Side-chain swaps in an antibody against a cassava protein

The antibody Fv in this study covered a mostly helical surface, with adjoining loops, on the bifunctional inhibitor/plant lipid transfer protein/seed storage helical domain-containing protein of Manihot esculenta. All structures, and all gains or losses in binding, were computed rather than measured.

Target: MAKPKTLIFISYFILLVVSYPTQEKTIWCNTIATFPDGPCSVGGDQQCLLDFIEKYGAQSQPKNCICFPSESNSKERLCTCDIICQASPP

Starting antibody: VH: QVQLVQSGSELKKPGASVKVSCKASEYTDTLFLMNWVKQAPGQGFEWMGWILSDTGFTTYAQGFTGRFVFSLDTSVSTAYLQISSLKAEDTATYYCANAVGYSLGYWGQGTTVTVSS VL: DVVMTQTPPSLPVNPGEPASISCRSSQSLLNRYGNNLLHWYLQKPGQSPQLLIYKASNRASGVPDRFSGSGSGTDFTLKISWVEAEDVGVYFCSQSLKFVPTFGGGTKLEIK

This is the structural model for those sequences.
Amino acid sequence: MAKPKTLIFISYFILLVVSYPTQEKTIWCNTIATFPDGPCSVGGDQQCLLDFIEKYGAQSQPKNCICFPSESNSKERLCTCDIICQASPP
Amino acid sequence: QVQLVQSGSELKKPGASVKVSCKASEYTDTLFLMNWVKQAPGQGFEWMGWILSDTGFTTYAQGFTGRFVFSLDTSVSTAYLQISSLKAEDTATYYCANAVGYSLGYWGQGTTVTVSS
Amino acid sequence: DVVMTQTPPSLPVNPGEPASISCRSSQSLLNRYGNNLLHWYLQKPGQSPQLLIYKASNRASGVPDRFSGSGSGTDFTLKISWVEAEDVGVYFCSQSLKFVPTFGGGTKLEIK
Repeated sequence: MAKPKTLIFISYFILLVVSYPTQEKTIWCNTIATFPDGPCSVGGDQQCLLDFIEKYGAQSQPKNCICFPSESNSKERLCTCDIICQASPP
Repeated sequence: QVQLVQSGSELKKPGASVKVSCKASEYTDTLFLMNWVKQAPGQGFEWMGWILSDTGFTTYAQGFTGRFVFSLDTSVSTAYLQISSLKAEDTATYYCANAVGYSLGYWGQGTTVTVSS
Repeated sequence: DVVMTQTPPSLPVNPGEPASISCRSSQSLLNRYGNNLLHWYLQKPGQSPQLLIYKASNRASGVPDRFSGSGSGTDFTLKISWVEAEDVGVYFCSQSLKFVPTFGGGTKLEIK
């Protein structure tokens, strides 16, 4: 049964690793989306942040949002934000 | 899991100020969209507004635009609600609540502020 | 403001029986992404609120299968298929359109 010290140590170490909680890694994705709710206005970058929260949920934590006018449709705005796109398990 | 721990309940006189703290537990690295909610004794919930941790941008509900200030200290994962010029009508339990997805997924235990002369 | 109308205000129920709570909004809660932004919370006596149901029909983590939500647009229902003593408290519906939540008046569930 645990005759080799190496096997006992590995088994014990594996149990310790499994018993400790591990923190998921946050993965950020630069993301582009178009919104049909009018062009950029004063505070357009902040509006993009709110648009992203509505689309992706608050857990996406949009950051660095920038509003661009849509060249093809004056009733649209183009938004780019960094969002949490995946929490990787350890 | 995220836990929100609020500062202890307070007894105050009219005209004083109070600062309620809301600290996120060890497994959160953001206070992204922190909401404050008022519950007067025996009443339902009244949303006071929220603060974005990324930009510090605040939105206050109508009725909370004057004496109420939200702030953050992201270095200690703590949100604050400050109420100045306290009135008897401010007697309530105040909750911090963090948005998850589209709902208020995590709530603090509440801080009761009692204002009496 | 989106007005939330919740009925009944009080709901006495025998243990083991079903319960049903209605929530109606003054405007549609269905956003353009197909989400009904209606949520249910329970505040047990002396406790802070806890999320039960999000987006009309999704149970939050740790919520028993006997809780279910349904509805779309303006009319929503919370059902408890079998009431237990631990279910006592005040149930609130809430909407989250445009990140400005409003709450129903609450339903006090009590054991008869």

HC and LC mark the antibody's heavy and light chains, each numbered sequentially. Every mutant was made from the parent sequence, the best design up to that point.

The first mutant combined HC L52I and HC G101V. The leucine had rested on target L49, and the glycine backbone had hydrogen-bonded to target A58 and Q59. The mutant was a weaker predicted binder than the parent sequence. It gave no reliable pose, so contacts could not explain why.

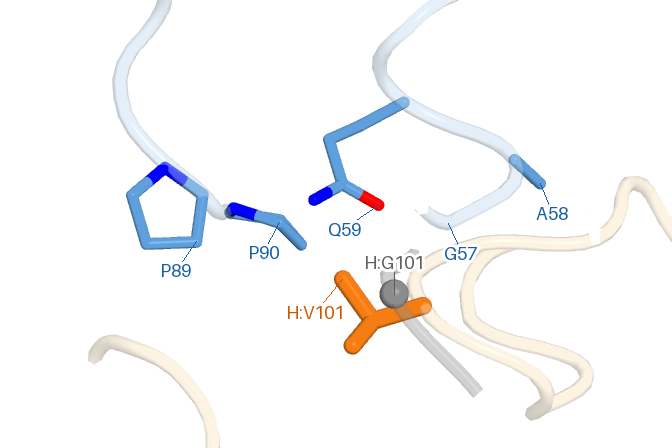
HC G101V near target G57, A58 and Q59, with the old side chain gray, the new one orange and the target blue. These views use one predicted model apiece and draw its polar contacts as dashes; some don't hold up in repeat predictions, and the text doesn't count them.

HC L52I was next paired with HC A99E, at an alanine that grazed target A58. The predicted effect on binding was neutral, and neither swap was kept. Isoleucine still met target L49 and glutamate lay against target A58, a gain perhaps offset by HC Y102 losing its hydrogen bond to target G57.

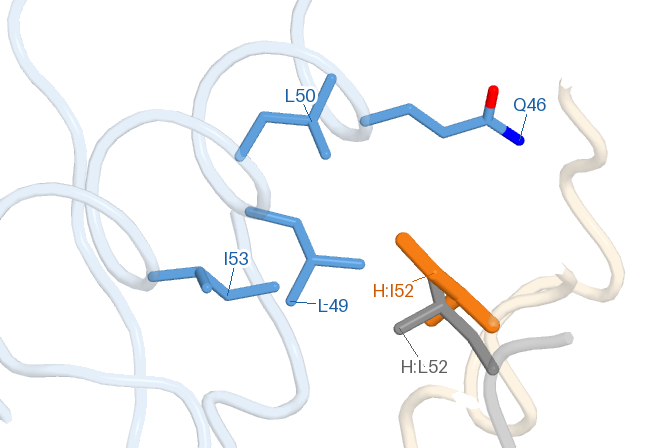
HC L52I beside target Q46, L49, L50 and I53.

HC Y27A changed a residue with no lasting target contact, and HC D54E one that touched target K63. In the model, the pair appeared to leave the antibody better at binding, and this became the parent sequence. Glutamate reached target L49 as well as K63, and HC T55 settled against target Q46. The extra methylene may have helped, though neither swap was tested alone.

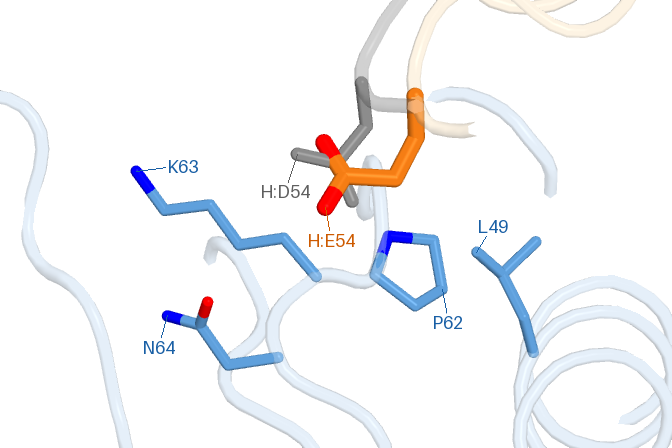
HC D54E with target L49, P62, K63 and N64.

HC L52Y and LC Y33W enlarged the leucine on target L49 and the tyrosine against target E54 and K55. This mutant was a far weaker predicted binder and could not be placed with confidence. Crowding at either site was a possible cause.

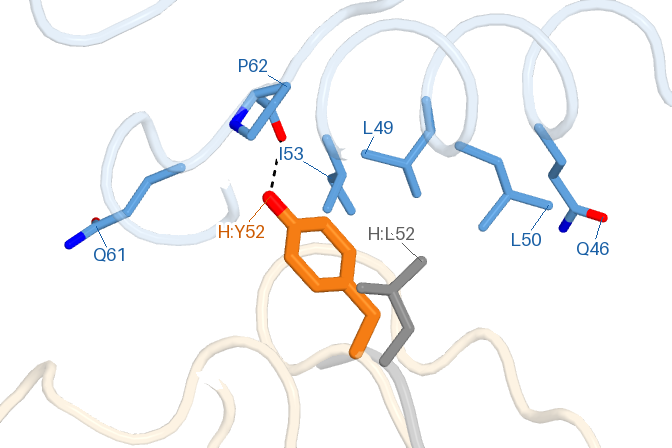
HC L52Y near target Q46, L49, L50 and I53.

HC F57L and LC Y33Q removed two aromatic rings, the first from target Q46 and the second from target E54 and K55. Their computed effect was severely detrimental. No dependable pose emerged, but the loss of broad packing surfaces may have mattered.

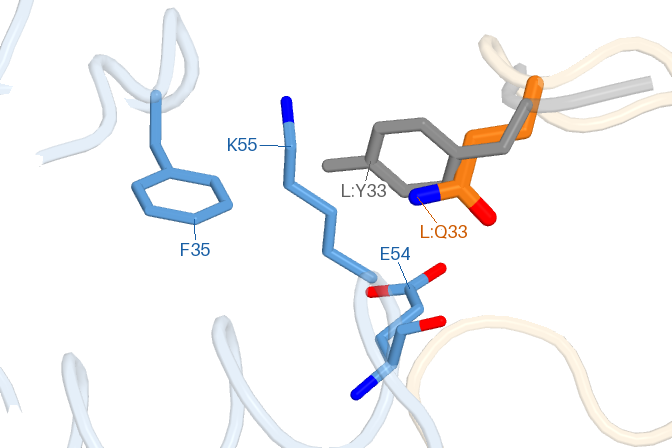
LC Y33Q with target F35, E54 and K55.

HC L33E put a charge where leucine had brushed target I53 and A58, while HC L52A shortened the side chain on target L49. The modelled antibody appeared much worse at binding. Its placement was uncertain, though both swaps plausibly deprived a hydrophobic patch of nonpolar cover.

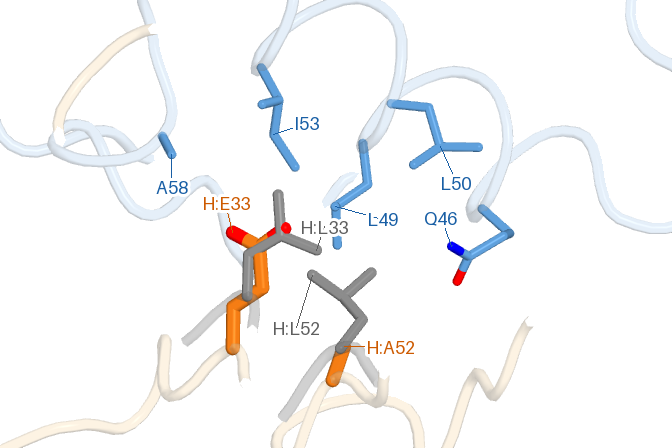
HC L52A and HC L33E laid onto the earlier design's pose, near target L49, I53 and A58.

HC F32Y, HC T55F and HC Y102R came together. The phenylalanine had contacted target I53, Q61 and P62, the threonine had hydrogen-bonded to target Q46, and the tyrosine to the backbone of target E54, K55 and G57. The result was a far weaker binder by prediction. HC Y32 added a hydrogen bond to the target P62 backbone, but HC F55 only packed against target Q46 and L49, and HC R102 against target E54. The lost hydrogen bonds probably outweighed the new one.

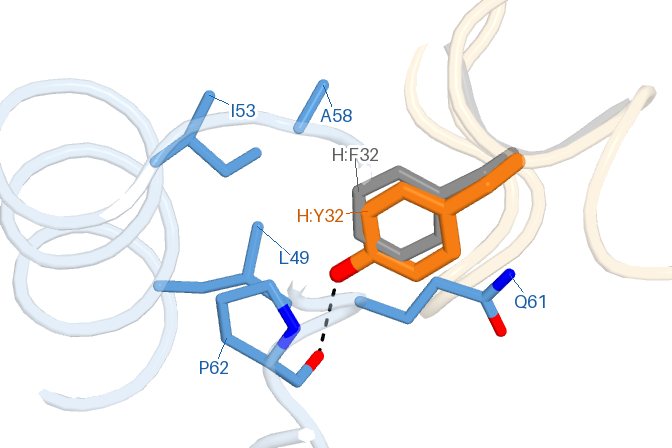
HC F32Y among target I53, Q61 and P62.

HC F32Y was then joined by HC Y102G, replacing the same two aromatic residues. The predicted effect was detrimental. HC Y32 again bonded to target P62, but the glycine held no steady contact, HC T55 left target Q46, and HC G101 lost its bond to target A58. This suggested that HC Y102 helped steady the wider interface.

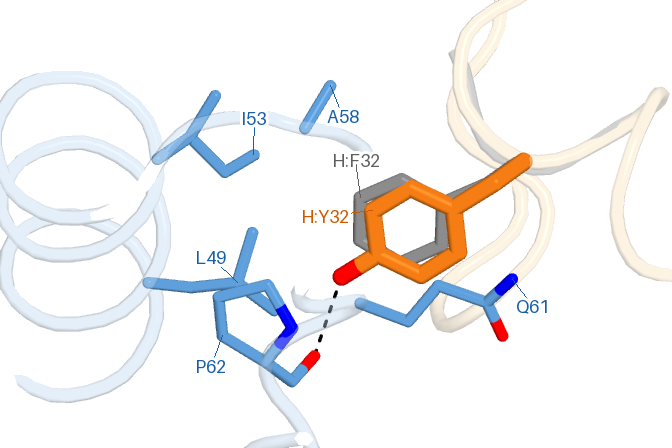
HC F32Y with target L49, I53, A58, Q61 and P62.

HC G101T replaced the glycine bonded to target A58 and Q59, and LC F99H the ring on target I53 and E54. In the model, these swaps left the antibody worse at binding. Histidine kept that packing and bonded to the target L50 backbone, whereas threonine only skimmed target Q59 and HC Y102 lost its bond to target G57. Disturbed bonding along this HC loop was the likelier cost.

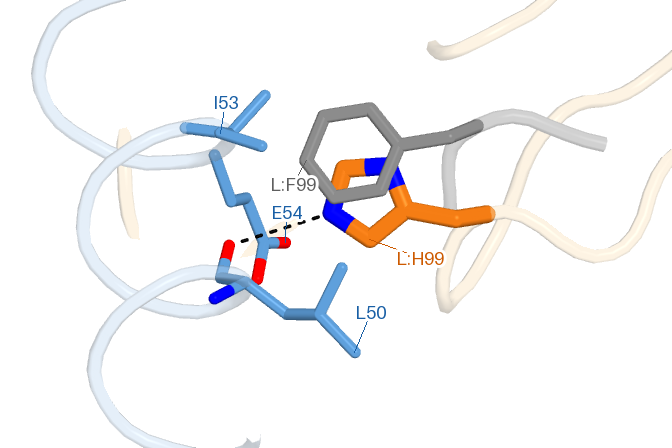
LC F99H beside target L50, I53 and E54.

Another mutant carried HC F32Y, at the ring on target I53, Q61 and P62; HC A99E, at the alanine grazing target A58; and LC P101G, at a proline without steady contact. It was a stronger predicted binder and became the parent sequence. Tyrosine kept the packing and bonded to the target P62 backbone, while the other two positions gained no contacts. HC L33 now pressed on target A58, and HC F57 on target L50. The added hydroxyl plausibly contributed, but the credit could not be divided.

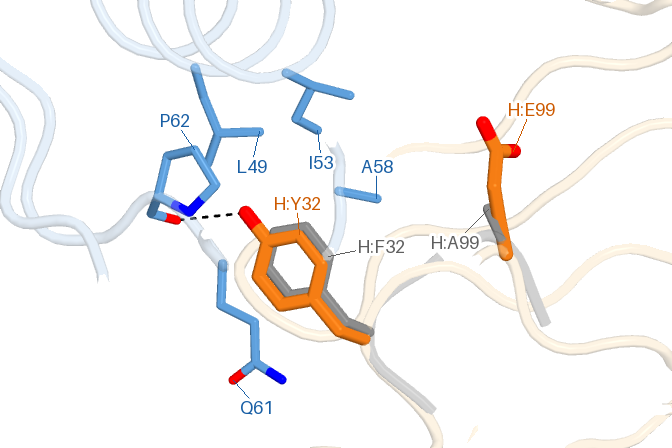
HC F32Y and HC A99E near target I53, A58, Q61 and P62.

HC Y32E exchanged that tyrosine for an acid, and HC F57W enlarged the ring on target Q46 and L50. The modelled effect was strongly unfavorable. Without a trustworthy pose, lost aromatic cover over target I53 remained only a possible reason.

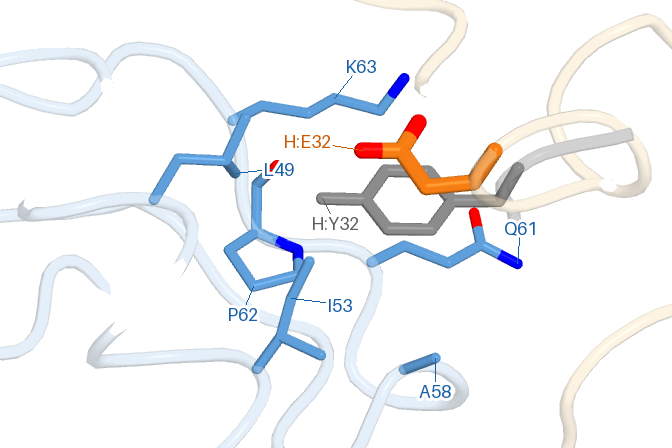
HC Y32E near target I53, Q61, P62 and K63.

HC Y32F removed the hydroxyl bonded to target P62, HC L33F enlarged the leucine on target A58, and HC L52E replaced the one on target L49 and I53. The antibody appeared far worse at binding in the model. No clear pose was found, though a charge would be expected to suit those last two hydrophobic neighbors poorly.

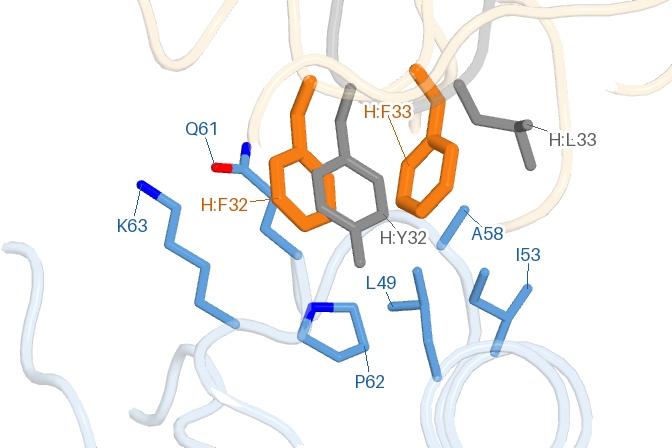
HC Y32F and HC L33F with target I53, A58, Q61 and P62.

HC E54S shortened the glutamate on target L49 and K63, and LC R32K replaced the arginine salt-bridged to target D37. This was a weaker predicted binder than the parent sequence. Lysine preserved the bridge, but serine scarcely reached target L49 and P62, and HC G101 lost its bond to target A58. Reduced reach at HC 54 seemed the likelier cause.

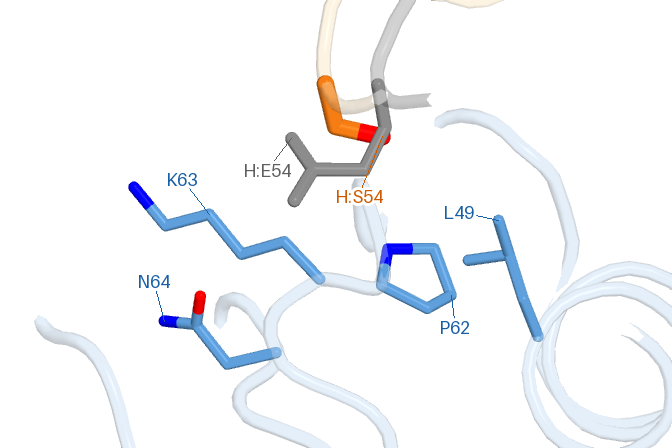
HC E54S with target L49, P62, K63 and N64.

HC E26V and HC D29T removed two acids, the first without steady contact and the second just brushing target Q61. Their computed effect was neutral, and the parent sequence stood. Neither new residue engaged the target, consistent with positions outside the main interface.

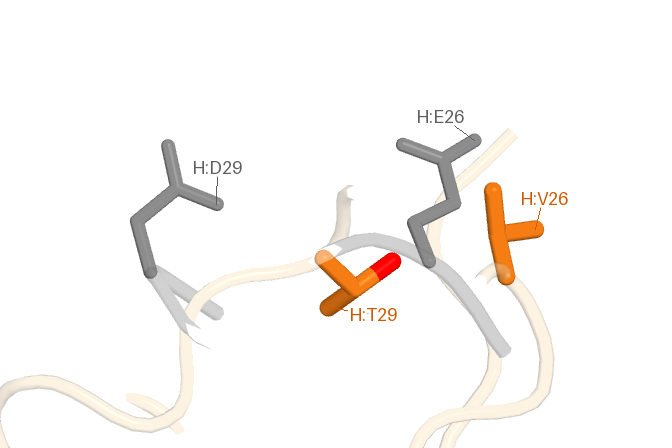
HC D29T and HC E26V, with the old binder laid onto the new pose and no target residue near enough to draw.

HC L52W put a bulky ring in place of the leucine on target L49 and I53, while HC Y102V removed the tyrosine bonded to target E54, K55 and G57. In the model, the pair left the antibody much worse at binding. The pose was unresolved, and either crowding or lost hydrogen bonds could have been responsible.

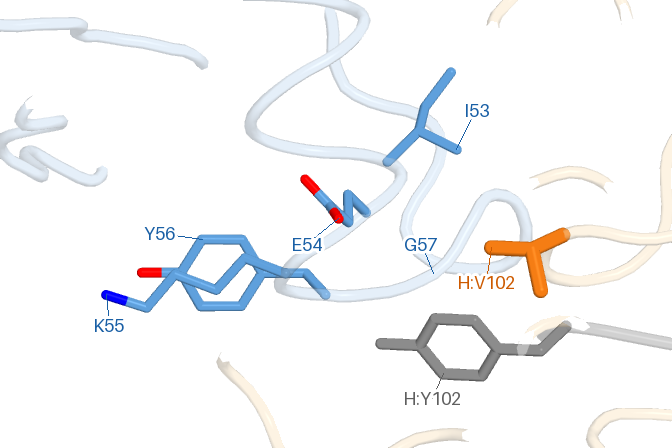
HC Y102V near target E54, K55, Y56 and G57.

HC F57Y, HC G101D and LC R32S altered the ring on target Q46 and L50, the glycine bonded to target A58 and Q59, and the arginine paired with target D37. The mutant was predicted to be about as effective a binder and was not kept. Tyrosine retained the packing, aspartate packed and hydrogen-bonded with target Q59, and serine lost contact. The salt bridge was apparently dispensable or compensated for.

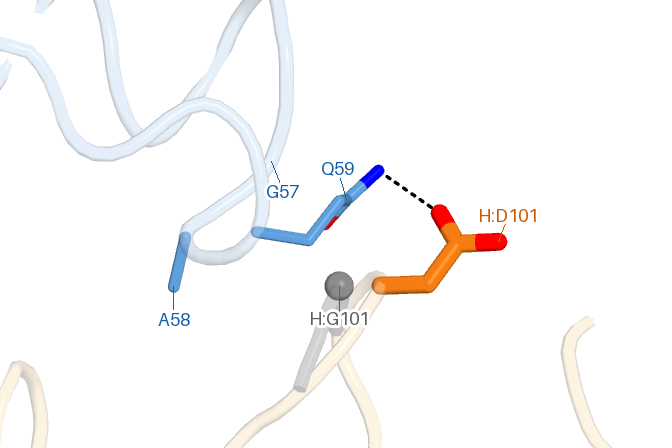
HC G101D beside target G57, A58 and Q59.

HC Y32V, HC T55S and LC R32Q replaced the tyrosine on target I53, Q61 and P62, the threonine bonded to target Q46, and the arginine bridging to target D37. The predicted effect was severely detrimental. The antibody shifted: valine moved to target A58, Q59 and Q61, serine and glutamine made only glancing contacts, and HC E54 left target L49 and K63. The ring at HC 32 may have helped hold the original register.

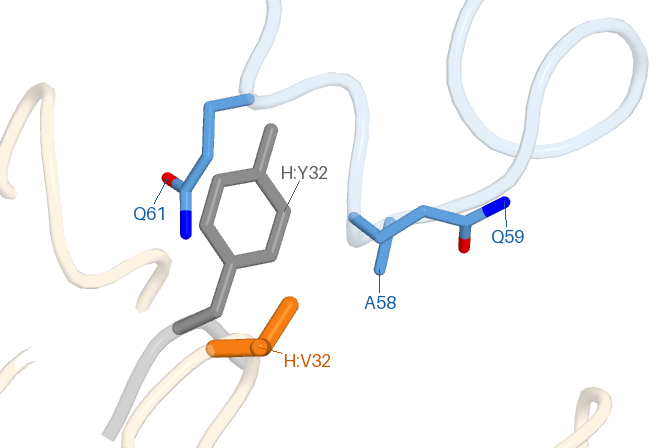
HC Y32V near target A58, Q59 and Q61, with the old binder laid onto the new pose.

HC L52I and HC G101V were tried again, now with the leucine touching target L49 and I53 and the glycine still bonded to target A58 and Q59. In the model, they left the antibody better at binding, and both were kept. Isoleucine held both contacts, while valine packed against target Q59 and retained the backbone bond to it. HC T55 took over from HC E54 at target L49. Since this pair had hurt the starting antibody, its value probably depended on the intervening swaps.

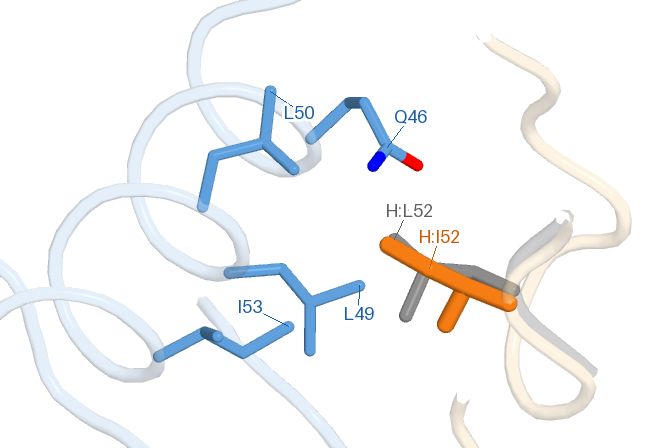
HC L52I among target Q46, L49, L50 and I53.

That mutant was the best overall, with a confidently modelled interface and far better predicted binding than the start. It carried HC Y27A, F32Y, L52I, D54E, A99E and G101V, plus LC P101G.

Final antibody: VH: QVQLVQSGSELKKPGASVKVSCKASEATDTLYLMNWVKQAPGQGFEWMGWIISETGFTTYAQGFTGRFVFSLDTSVSTAYLQISSLKAEDTATYYCANEVVYSLGYWGQGTTVTVSS VL: DVVMTQTPPSLPVNPGEPASISCRSSQSLLNRYGNNLLHWYLQKPGQSPQLLIYKASNRASGVPDRFSGSGSGTDFTLKISWVEAEDVGVYFCSQSLKFVGTFGGGTKLEIK

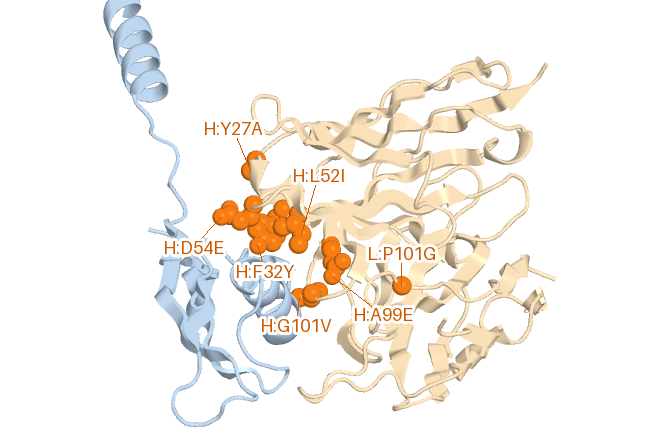
The final complex, with the target pale blue, the antibody pale orange and side chains that differ from the start as orange spheres.

Against this target, the predictions favored nonpolar cover on the helix, flanked by hydrogen bonds to exposed backbone. HC W50, I52 and F57 together covered target L49, L50 and I53. Tyrosine suited HC 32 and HC 102, supplying both a ring for packing and a hydroxyl for the target backbone. Glutamate at HC 54 reached target K63, threonine at HC 55 bonded to target Q46, and valine at HC 101 suited target Q59 only in the later background. HC L33 rested on target A58 and LC Y33 on target E54 and K55, while LC R32 formed salt bridges with target D37 and E54 but seemed less essential.

The predictions disfavored mutants that removed the ring at HC 32, replaced HC Y102, HC L33 or LC Y33, shortened HC 54 to serine, or made HC 52 tiny, charged or aromatic. Because the swaps always came in groups, each of these preferences remained an inference.